Student: The binder covers a mostly helical surface of a HEAT repeat domain-containing protein from Microbacteriaceae, where hydrophobic side chains lie among lysines and arginines.

The target is: MPVSRFESPLTGGHPNSLGNTQSVVDEVLADRALLAELVACYRSDDAVVRLRVSSAVKRVAQRHPEWVAAHLDDLLGWVAQIDQASTKWTLSILFVLLDDYMTPSQRDAAIALMQANLHYDDWIVQNTTADSLAHFARQRPELAAWLVPELRVLTSSRHKSVRGRAAKLLASLATPSPQPGE

The starting minibinder, 94 residues long, is: NEEDAMDADAFAEELVDGFYKQNGLKPDPEMSKLLFKIFRKLVLAKNGEISPEVKEEIQELRKFLGKLYGVPPEEQEAQIELGVIAAQELADLR

Tutor: The binder meets that surface with helices 1 and 4. All structures and outcomes here are computed predictions, untested by experiment. Each step edits the best design so far, the reference, and is compared with it.

Student: What happens to binding if we go with A10Q?

Tutor: Nothing really; it's predicted to be roughly unchanged. In helix 1, alanine rests against target S161, while glutamine lies against K160, apparently an even trade. We keep alanine.

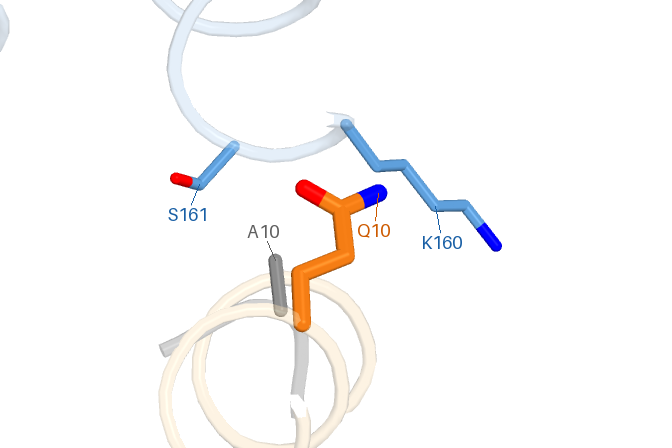
A10Q beside target K160 and S161, with the old side chain gray, the new one orange and target residues blue. The close-ups each come from a single predicted structure, whose polar contacts are dashed; the text counts only contacts that most of the models share.

Student: What is the net effect of E81R?

Tutor: A predicted loss in binding. This helix 4 glutamate touches target L18 and forms a salt bridge with R52. Arginine reaches toward the target's G12 loop but puts positive charge near R52, and the pose shifts. Replacing attraction with repulsion probably hurts.

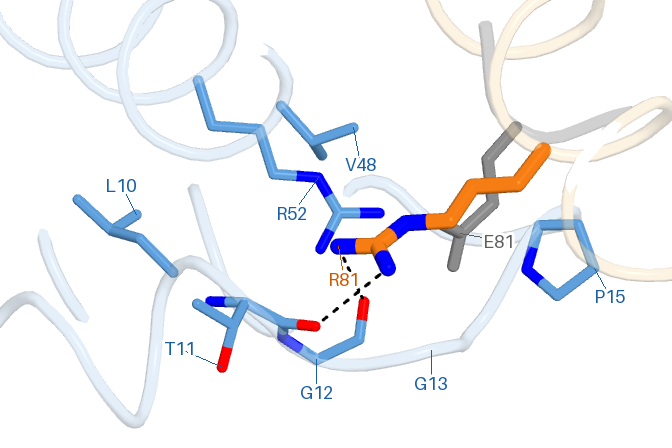
E81R with target G12, G13, V48 and R52.

Student: Is L15K/L82Y predicted to be the better binder?

Tutor: No, far worse. Binder L15, in helix 1, contacts target W123, while binder L82, in helix 4, grazes target V48 and L51. The variant cannot be placed reliably, so there are no new contacts to explain the loss.

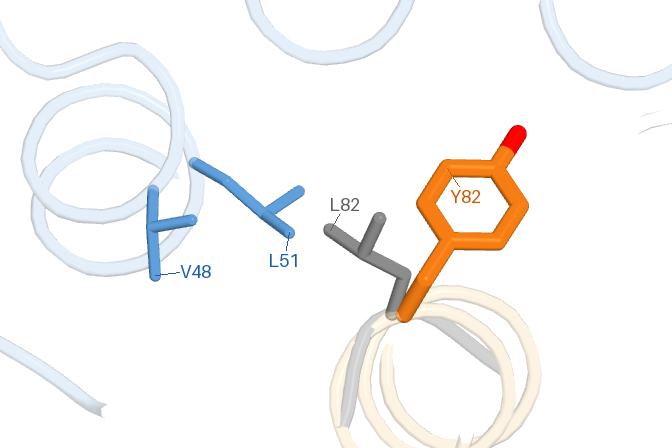
L82Y laid onto the reference pose near target V48 and L51.

Student: What happens when the binder carries E89D?

Tutor: Predicted binding improves greatly, making this the reference. The shorter helix 4 acid keeps its salt bridge to target K58, hydrogen-bonds to W89 instead of S55, and touches I93. It seems to fit better, though binder E3 loses its salt bridge to target K168.

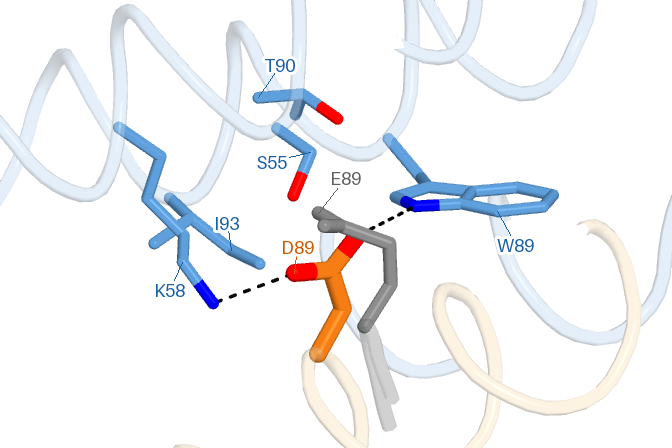
E89D among target S55, K58, W89 and I93.

Student: How would A10D/E74A change engagement with the target?

Tutor: Modelled engagement stays about level, so neither edit is kept. Aspartate adds a salt bridge to target K160, perhaps offset by the cost of shedding water. Binder position 74, in helix 4, goes from no stable contact to brushing target G13.

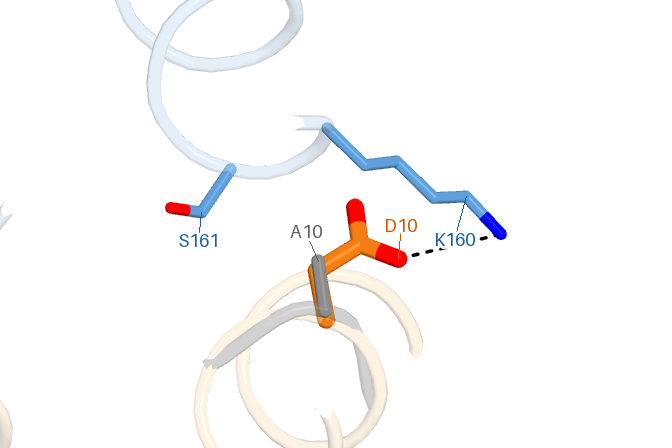
A10D beside target K160 and S161.

Student: What if we go with E13I/L15A?

Tutor: Predicted binding gets much weaker. In helix 1, isoleucine gives up the salt bridge to target K160. Alanine still touches target W123 but offers less hydrophobic surface than leucine. Either edit could be responsible.

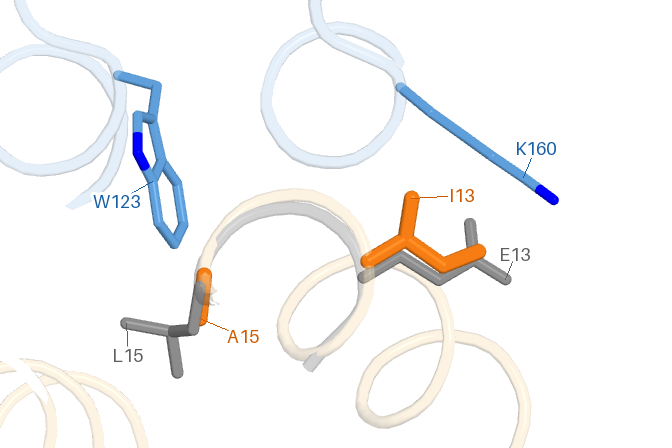
E13I/L15A with target W123 and K160.

Student: What is the net effect of R94M?

Tutor: Essentially none is predicted. Neither side chain makes a lasting target contact from the binder's terminal loop, which probably explains it. The reference stands.

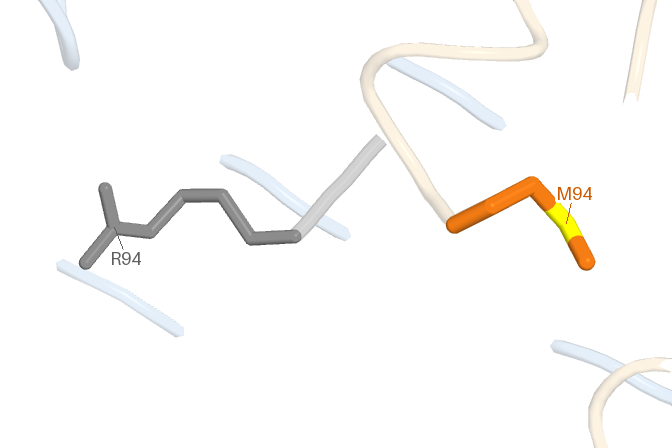
R94M, with the old binder laid onto the new pose and no target residue close enough to draw.

Student: Is A10Y/E77Y/E81T/L93Q predicted to bind better?

Tutor: No, far worse. Binder Y10 keeps alanine's partners, and Y77, in helix 4, trades target G13 for H14, P15 and L18. Threonine hydrogen-bonds to target R52 but loses the salt bridge. Further along helix 4, glutamine loses leucine's contacts with target N127, D131 and R165. Those losses are plausible causes, but none is isolated.

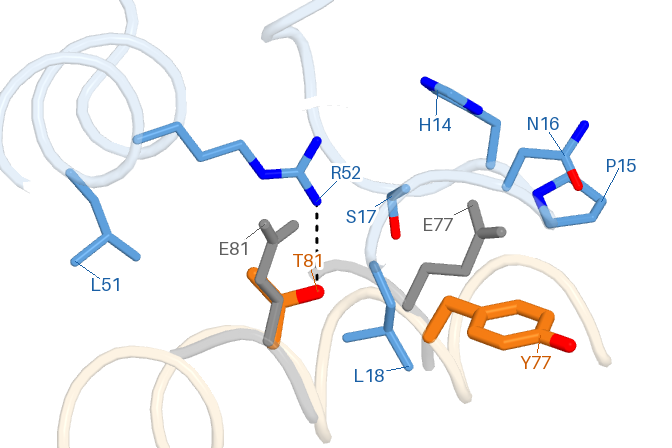
E77Y/E81T near target H14, P15, L18 and R52.

Student: What happens when the binder carries E3W/I85W?

Tutor: Binding is expected to deteriorate sharply. Binder position 3, in helix 1, lets go of target K168, although binder D4 pairs with it instead. In helix 4, tryptophan touches target L51 and S55 just as isoleucine does. It may be too bulky, but the contacts don't settle that.

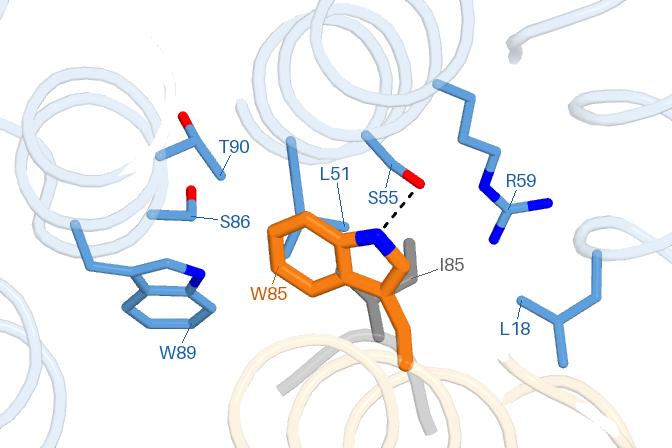
I85W with target L18, L51, S55 and W89.

Student: How would E3Q/A86D change engagement?

Tutor: It greatly weakens predicted engagement. Glutamine loses touch with target K168, aspartate loses alanine's contact with target W89, and the pose shifts. A charge may be unwelcome where helix 4 meets that ring.

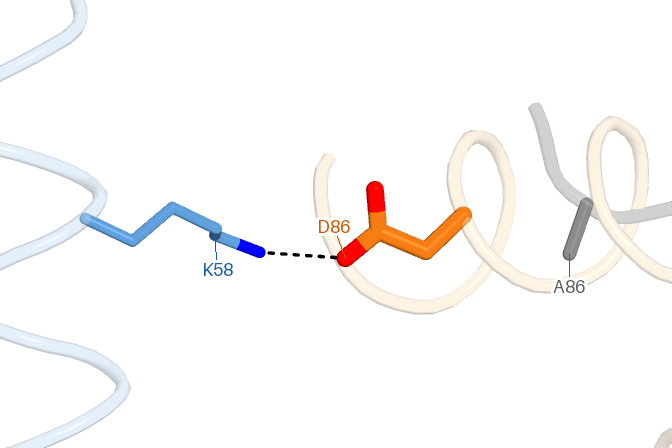
A86D near target K58, with the old binder laid onto the new pose.

Student: What if we go with E81S/Q88R/D89T/L90M?

Tutor: Predicted binding gets much weaker. These helix 4 edits remove the salt bridges to target R52 and K58 and put arginine near target R59. Methionine retains leucine's contacts with target W123 and I124. Poorer charge matching is a likely explanation.

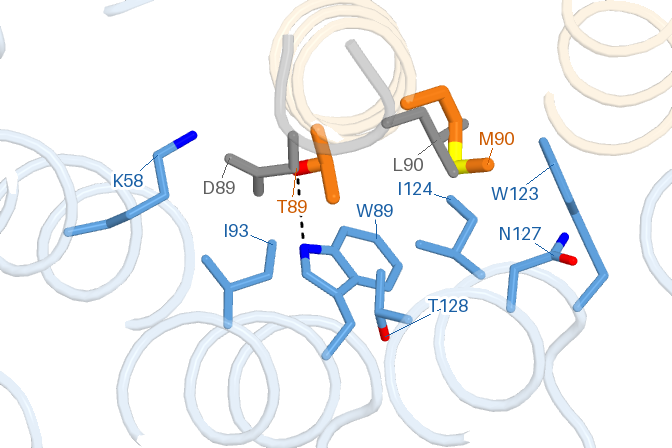
D89T/L90M with target K58, W89, W123 and I124.

Student: What is the net effect of E81S/A86P?

Tutor: A large predicted loss in binding. Serine loses glutamate's hold on target L18, T21 and R52, proline loses contact with target W89, and the binder shifts. Proline may also distort helix 4.

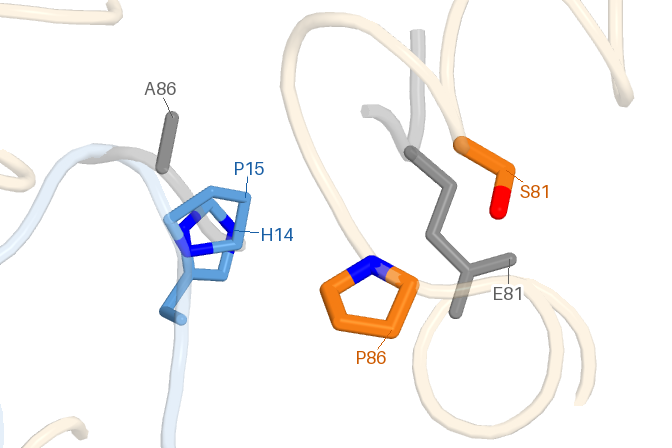
E81S/A86P near target H14 and P15, with the old binder laid onto the new pose.

Student: Is L90W predicted to be the better binder?

Tutor: No, far worse. Leucine nestles against target W123 and I124, whereas tryptophan lies against R165, which binder L93 stops touching. The larger ring probably cannot fit leucine's place.

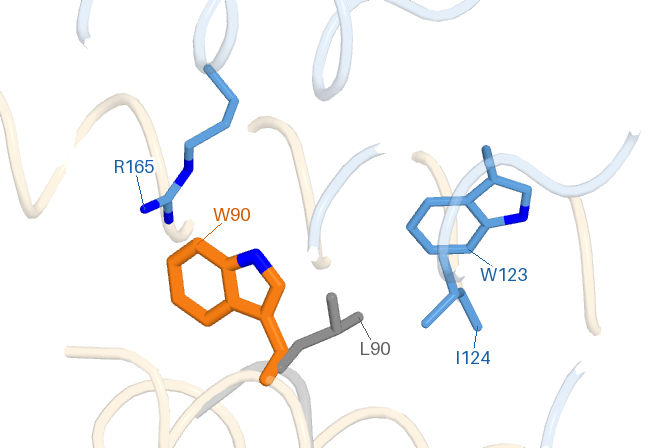
L90W with target W123, I124 and R165.

Student: What happens when the binder carries F11I/A78I?

Tutor: Predicted binding improves, and both edits join the reference. In helix 1, position 11 switches from target S161 to W123. In helix 4, alanine only skims target V48, while isoleucine sits against G12, G13 and V48. Better hydrophobic packing at either site could explain the gain.

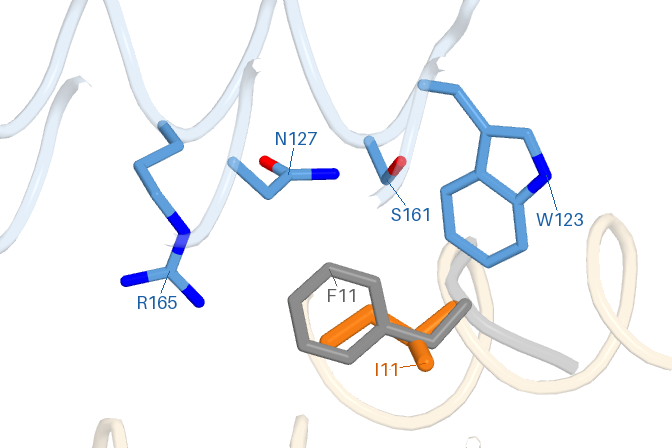
F11I with target W123, N127, S161 and R165.

Student: How would L82R change engagement?

Tutor: It leaves predicted engagement about the same, so leucine stays. Both side chains touch target L51, arginine perhaps using its hydrocarbon stem.

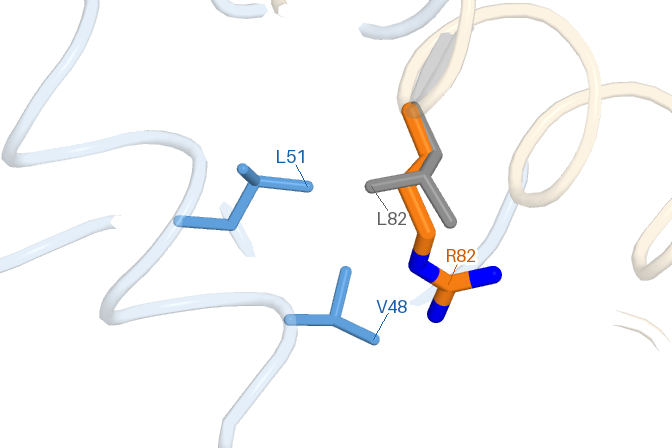
L82R beside target V48 and L51.

Student: What if we go with D7E/G18S/D92L/R94L?

Tutor: Predicted binding improves, and the edits are kept. Binder positions 7, 18 and 94 lack stable contacts in the reference. Now, in helix 1, glutamate forms salt bridges with target R165 and K168, and serine hydrogen-bonds to target W123. Binder L94 just grazes target R165. In helix 4, D92L exchanges polar bonds with target K58 and Q62 for packing against I93. No single edit can take the credit.

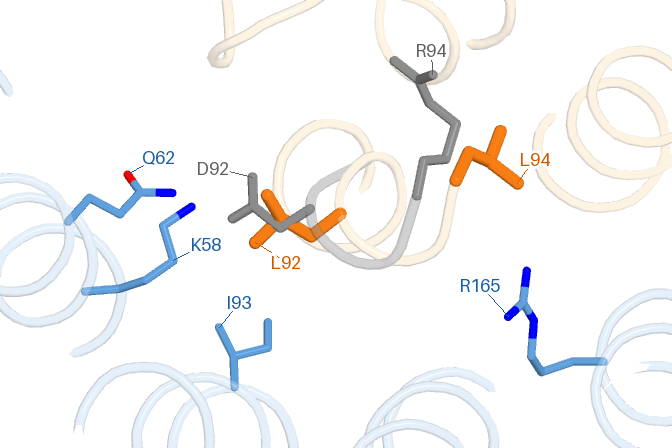
D92L/R94L with target K58, Q62, I93 and R165.

Student: Which design ranks highest overall?

Tutor: D7E/F11I/G18S/A78I/E89D/D92L/R94L, predicted to bind far better than the start.

Its sequence is: NEEDAMEADAIAEELVDSFYKQNGLKPDPEMSKLLFKIFRKLVLAKNGEISPEVKEEIQELRKFLGKLYGVPPEEQEIQIELGVIAAQDLALLL

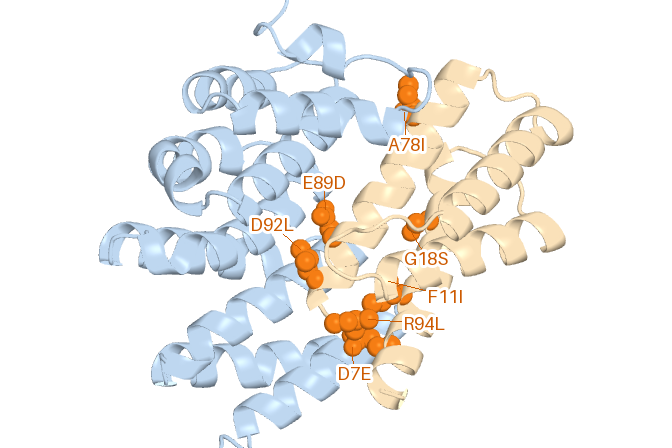
The final complex, with the target pale blue, the binder pale orange and side chains that differ from the start as orange spheres.

Student: So what does this target want from a binder?

Tutor: The predictions favor acids facing its basic residues and moderately sized hydrophobic side chains between them. On helix 4, that means E81 facing target R52, and the short D89 meeting target K58 and W89. Binder L90 suits target W123 and I124. Single edits support each of those choices. With evidence only from combined edits, the predictions also favor binder I78, I85, a small A86 and L93.

On helix 1, the favored design surrounds target W123 with binder I11, E14, L15 and S18, while binder E7 reaches target R165 and K168, though their separate contributions are unresolved. Binder positions 10, 74, 82 and 94 tolerate some variation.

The predictions argue against arginine at binder position 81 and tryptophan at 90. Less directly, they discourage removing the acids at 81 and 89, shrinking or charging L15, enlarging I85, and putting aspartate or proline at 86.